# Designing a minibinder for a Streptomyces HD domain-containing protein

Target, an HD domain-containing protein from Streptomyces: MRSYLFGCALFDLRSVPYDRELAFVAAVLHDLGLVEAYRTPTERFEVDGADAARRFLVGHRVPAERVEIVWDAIALHTDTGVATRKRPEIAMVSLGSGLDFSGNGLQQIPSETREEILAAFPRQGFKQDALSTILSLCRTKPLSTLMHPFAEVGRRHLPDFPVPTVEDLLLAAPFAD

Starting binder, 74 residues: MLSKEEKKALKEMVKELREETDDPEYIKFVKDLIKLAFLIEGERDPKVIAKYFKKERAEHMEILDNPKRRRKKK

The predicted pose of the binder on its target:
Amino acid sequence: MRSYLFGCALFDLRSVPYDRELAFVAAVLHDLGLVEAYRTPTERFEVDGADAARRFLVGHRVPAERVEIVWDAIALHTDTGVATRKRPEIAMVSLGSGLDFSGNGLQQIPSETREEILAAFPRQGFKQDALSTILSLCRTKPLSTLMHPFAEVGRRHLPDFPVPTVEDLLLAAPFAD
Amino acid sequence: MLSKEEKKALKEMVKELREETDDPEYIKFVKDLIKLAFLIEGERDPKVIAKYFKKERAEHMEILDNPKRRRKKK
Repeated sequence: MRSYLFGCALFDLRSVPYDRELAFVAAVLHDLGLVEAYRTPTERFEVDGADAARRFLVGHRVPAERVEIVWDAIALHTDTGVATRKRPEIAMVSLGSGLDFSGNGLQQIPSETREEILAAFPRQGFKQDALSTILSLCRTKPLSTLMHPFAEVGRRHLPDFPVPTVEDLLLAAPFAD
Repeated sequence: MLSKEEKKALKEMVKELREETDDPEYIKFVKDLIKLAFLIEGERDPKVIAKYFKKERAEHMEILDNPKRRRKKK
């Protein structure tokens, strides 16, 4: 809910038109891959969430074009550099969730709007909860963090974390040069 | 399953939703969506979640895009 409300605040300030219902559905579902029942053994959590959201929307006969917009919004939401190049509903799920995660863009939000959002949906130990969730993903499916920003958390906190860095992959490639 | 507070918030939201539409497929969609929201949010305050569901669906009811699914005129 915070991610949606922050995304709306950012886009409403710039008067960027967007499909509000589509953005709401995508933002509501964007963390579905963190729910244990929807985790797969191997996929990134944002792909697990996107796939679970697709199954839900297809089961409700949502038109395929809209299903795929929601899939993209969820699957890409942790890659702001790509998500912000796509349609507003995709970009705003990434920017809103990124603001809630790291504070990026918080300075753009009026203080009264920010306070209203946090009063309605308090963070209640969010930093510790998010870190615990990331560590859970690193423990239970480490290879899903390959080339993913969560791998650095696994390396910092988990002994013998098995996921190589991009530098490791490059230097270990079996070519003469 | 749903908590007592979640069940109450859902029941009230469905009652209000039926005042805006008689489309059973859309009503089912919103019911099932808010249940996922309760699951994801850890159900901290289901009344606040339901309030925002009412606010957002009142602006748009077209995600299912069925020609026979029209919101009730006020």

The site is mostly helical, with hydrophobic target residues such as Phe24, Val28 and Phe56 alongside charged ones such as Arg20, Glu21 and Arg61. The binder meets it with helices 2 and 3 and the adjoining loops. Every structure and outcome here reflects a model's prediction, and none comes from an experiment.

## Polar side chains in helix 2 and the tail

What does Asp32Ser, in binder helix 2, do to the starting design?

Predicted affinity is about the same. Aspartate rests against target Phe56 and His60 and hydrogen-bonds to the histidine. Serine keeps that bond and the Phe56 contact, so the negative charge seems dispensable. The starting design remains the current lead.

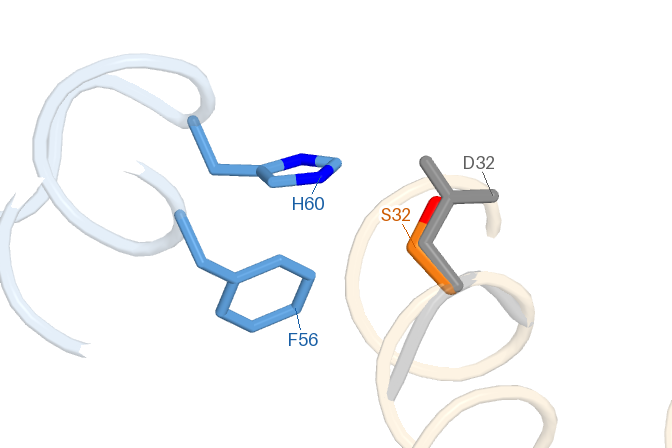
Asp32Ser beside target Phe56 and His60, with the old side chain gray, the new one orange and target residues blue. Here and below, any dashes link polar atoms that lie close in one sampled model; some don't hold up in repeat predictions, and the text doesn't count them.

How does Asp32Leu fare at the same position?

Computed binding goes down sharply, and the change is dropped. The binder can no longer be placed reliably, leaving no new contacts to read. Since aspartate and serine both hydrogen-bond to target His60 and leucine cannot, a small polar side chain probably suits this spot.

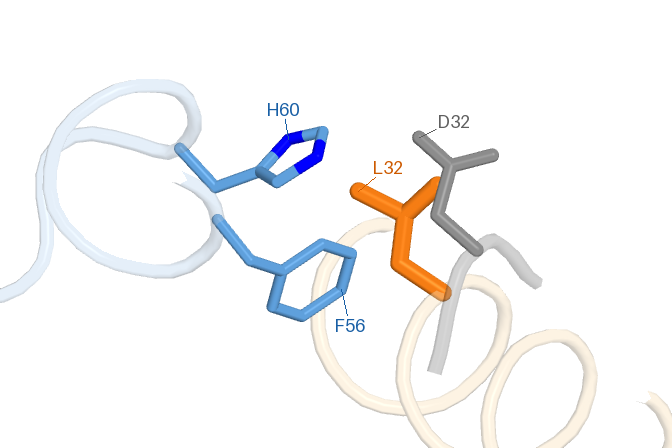
Asp32Leu beside target Phe56 and His60.

What follows from His60Gly in the binder's tail?

Computed binding holds level, so the current lead stays. The histidine lies against target Arg20 and Glu21, while glycine makes no lasting contact. Binder Glu59 and Met61 pick up those partners, which may offset this loss and others along helix 2.

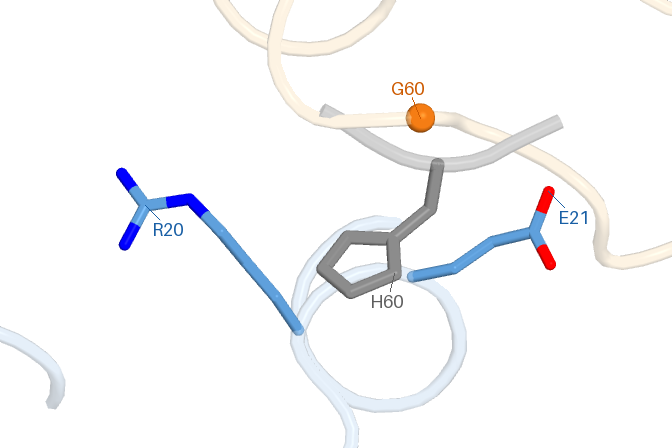
His60Gly with target Arg20 and Glu21.

## The loop between helices 2 and 3

What is the effect of Glu43Asn in this binder loop?

Predicted affinity is higher, and this design becomes the current lead. Glutamate has no stable partner, whereas asparagine just grazes target Asp129. Elsewhere, binder Leu36 gains contact with target Tyr38, and binder Leu64 with target His60. Removing a negative charge near an aspartate may help, though so faint a contact explains little.

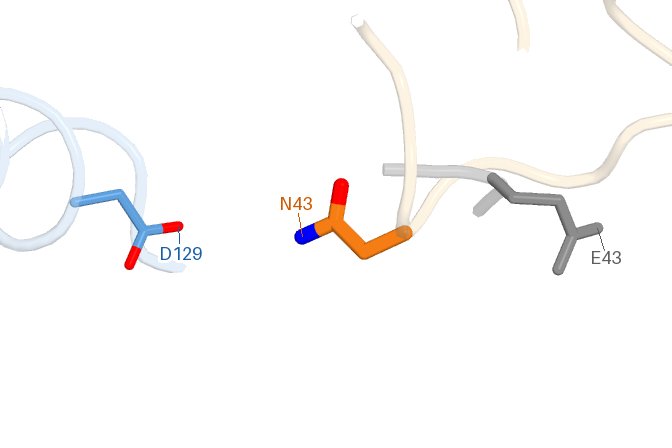
Glu43Asn near target Asp129, with the old binder overlaid on the new pose.

And if the next step is Asn43Ala?

Computed binding goes down, so asparagine stays. The light touch on target Asp129 disappears, as does the backbone hydrogen bond from binder Ile63 to target Arg66. Alanine is also uncharged, which suggests that asparagine offers something beyond neutrality, perhaps its polar amide or its effect on loop shape.

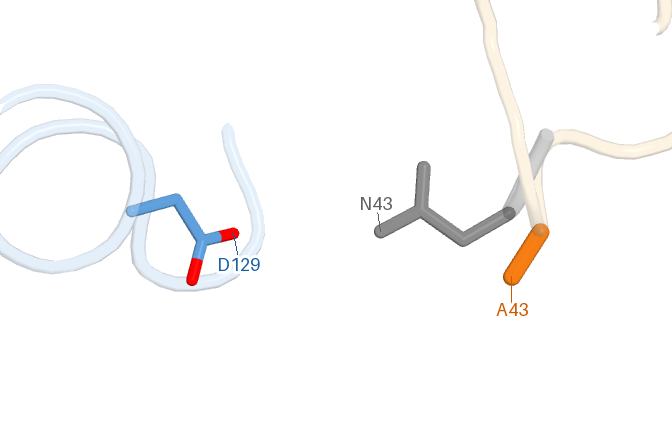
Asn43Ala near target Asp129.

## The contact faces of helices 2 and 3

How does the target respond to Ile40Phe in binder helix 2?

This step lowers predicted affinity and is discarded. Isoleucine touches target Leu32, and phenylalanine reaches Asp31 and Val35 as well. However, binder Leu36 loses target Leu29 and Tyr38, so the bulky ring may gain its contacts at a neighbor's expense.

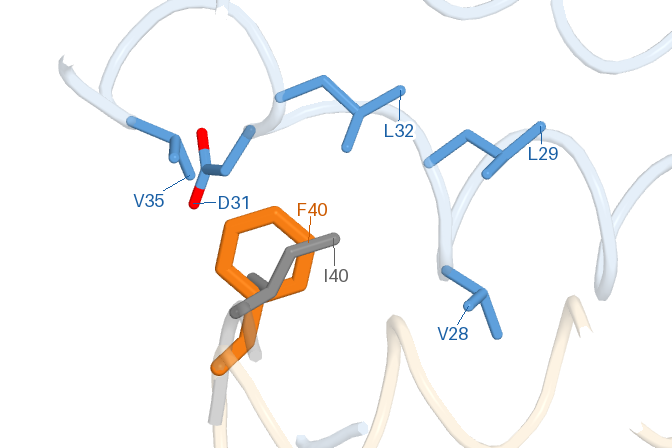
Ile40Phe among target Val28, Leu29, Asp31, Leu32 and Val35.

What comes of Val48Tyr in binder helix 3?

Predicted affinity is lower than the current lead's. Valine nestles against target Ala120 and Phe121, but tyrosine keeps only Phe121, and binder Arg44 loses its hydrogen bond to the backbone of target Pro122. The ring seems too large for this space, and valine is retained.

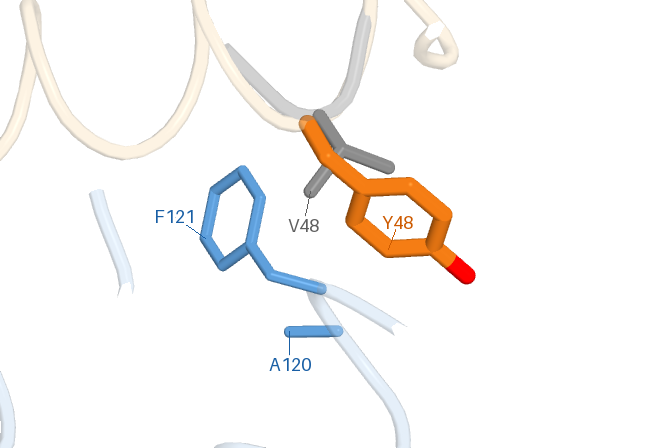
Val48Tyr beside target Ala120 and Phe121.

Back in binder helix 2, what does Leu36Gln do?

It sends computed binding down, and leucine stays. Leucine contacts target Leu29, Leu32, Tyr38 and Phe56, of which glutamine keeps only Leu29 and Phe56. A polar amide is probably a poor match for such greasy surroundings.

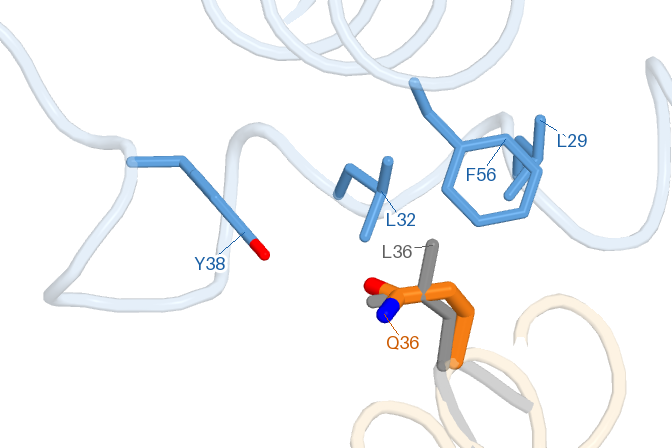
Leu36Gln among target Leu29, Leu32, Tyr38 and Phe56.

Where does Phe53Leu, in binder helix 3, leave the design?

Predicted affinity is far lower, and the change is set aside. Phenylalanine spans target Phe24 and Val28, whereas leucine reaches only Phe24. Binder Leu33 also loses target Val28. Hydrophobic character alone appears insufficient here, and the ring's reach and flat face probably matter.

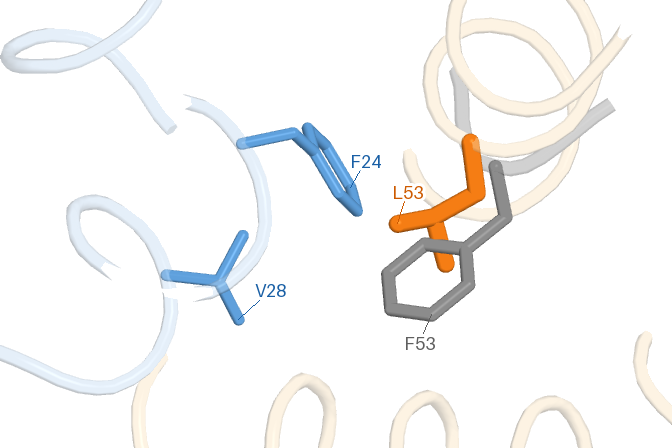
Phe53Leu against target Phe24 and Val28.

One turn along the helix, what happens with Arg57Met?

Computed binding goes up, and the change joins Glu43Asn in the current lead. Arginine has no settled contact, while methionine lies against target Glu21, Phe24 and Val25. Its flexible, nonpolar side chain likely extends the hydrophobic patch beside binder Phe53.

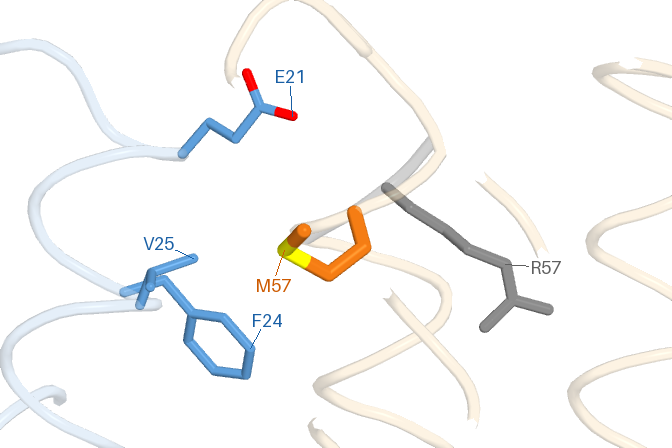
Arg57Met with target Glu21, Phe24 and Val25.

With binder Met57 in place, how does Phe53Ile compare?

Predicted affinity comes out lower, so phenylalanine remains. Isoleucine keeps target Phe24 and adds Met1 but, like leucine, misses Val28. That shared loss supports the idea that the aromatic ring is valuable for bridging target Phe24 and Val28.

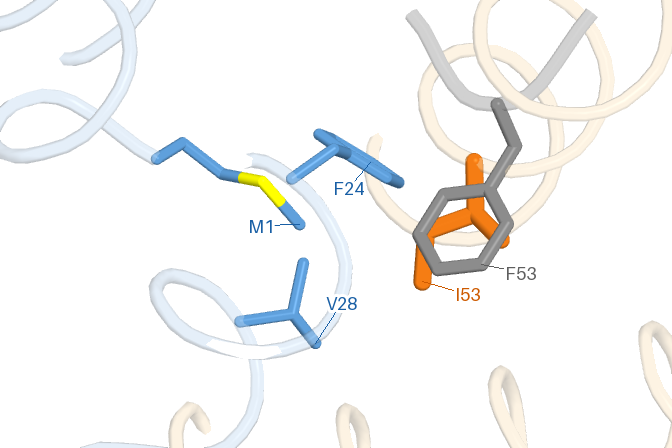
Phe53Ile with target Met1, Phe24 and Val28.

## Along helix 2

What difference does Glu25Asp make to the binder?

Predicted affinity is essentially unchanged, and the current lead stands. Glutamate forms a salt bridge with target Arg61, while the shorter aspartate has no consistent partner. The bridge therefore seems to contribute little, as is common when water competes for charged groups.

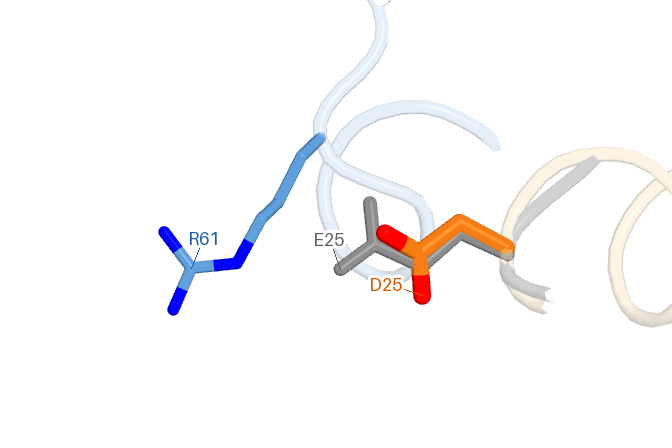
Glu25Asp near target Arg61.

What about Leu39Met, toward the other end of this binder helix?

Computed binding stays about where it is, and the change is not carried forward. Both side chains touch target Val35, suggesting that either nonpolar shape will serve. The salt bridge from binder Glu25 to target Arg61 disappears, again without evident cost.

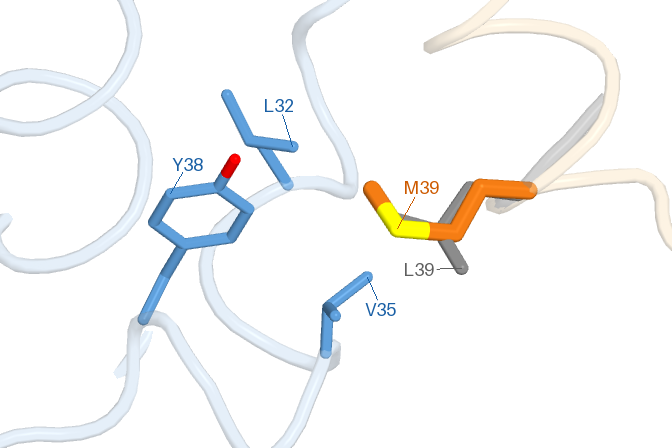
Leu39Met near target Leu32, Val35 and Tyr38.

How does the binder do with Phe29Leu?

Its predicted affinity is lower, so the phenylalanine is kept. The ring sits among target Val25, Phe56, Leu57 and His60, and leucine loses Val25 and Leu57. The smaller side chain probably underfills this pocket, and new contacts from binder His60 to target Arg20 and Glu21 do not appear to compensate.

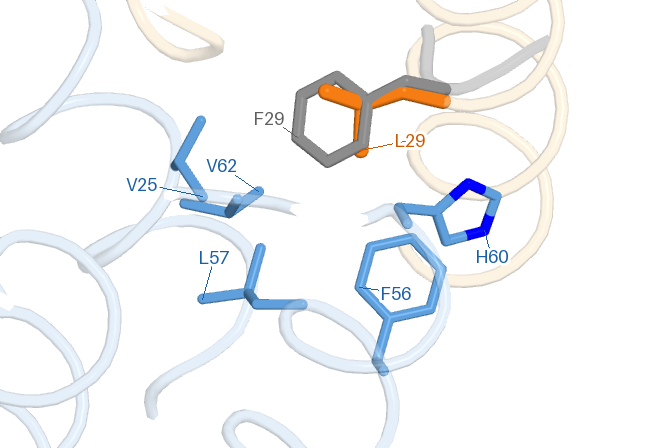
Phe29Leu among target Val25, Phe56, Leu57, His60 and Val62.

## The loop beside target Pro122

What does Asp45Tyr bring to the loop before binder helix 3?

Computed binding is much the same, leaving the current lead in place. Aspartate has no regular contact, while tyrosine leans on target Phe121 and Pro122 and hydrogen-bonds to the Pro122 backbone. Binder Arg44 loses its own bond to that backbone, so the step may simply trade one interaction for another.

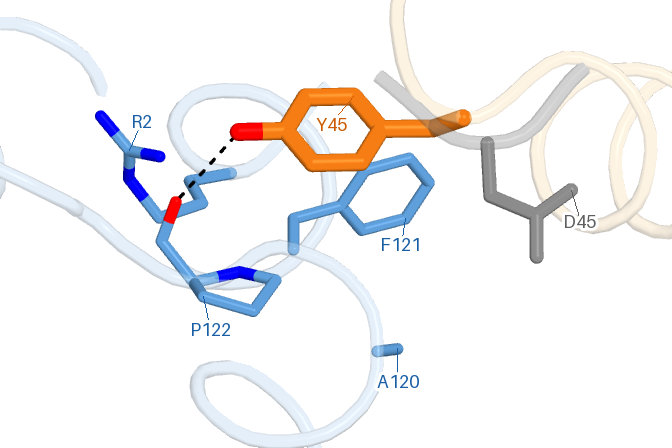
Asp45Tyr near target Arg2, Ala120, Phe121 and Pro122.

## The whole interface

The best design is Glu43Asn/Arg57Met, with a confidently modelled interface and far higher predicted affinity than the start.

Its sequence: MLSKEEKKALKEMVKELREETDDPEYIKFVKDLIKLAFLIEGNRDPKVIAKYFKKEMAEHMEILDNPKRRRKKK

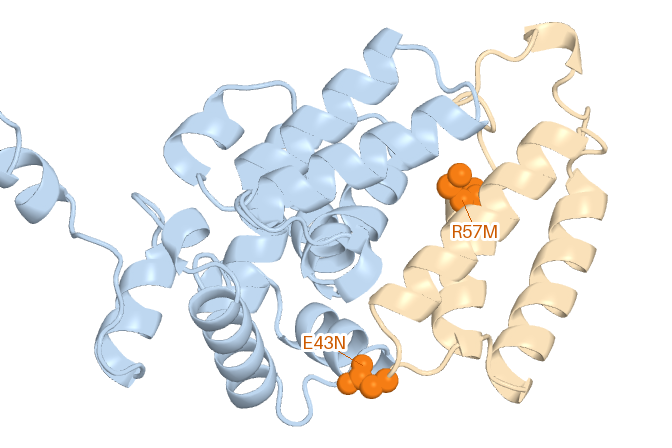
The final complex, with the target pale blue, the binder pale orange and the Glu43Asn/Arg57Met side chains as orange spheres.

The predictions favor a closely fitted hydrophobic face on binder helices 2 and 3. It has aromatic rings at 29 and 53, leucine at 36, compact branched side chains at 40 and 48, and methionine at 57 to cover target Phe24 and Val25. Around this face, they favor asparagine at binder position 43 and a small polar residue at 32 that can hydrogen-bond to target His60. Binder positions 25, 39, 45 and 60 tolerate the replacements tried.

The changes to avoid, by these predictions, are aliphatic substitutes for either ring, bulky aromatics at 40 or 48, a polar amide at 36, alanine at 43 and leucine at 32.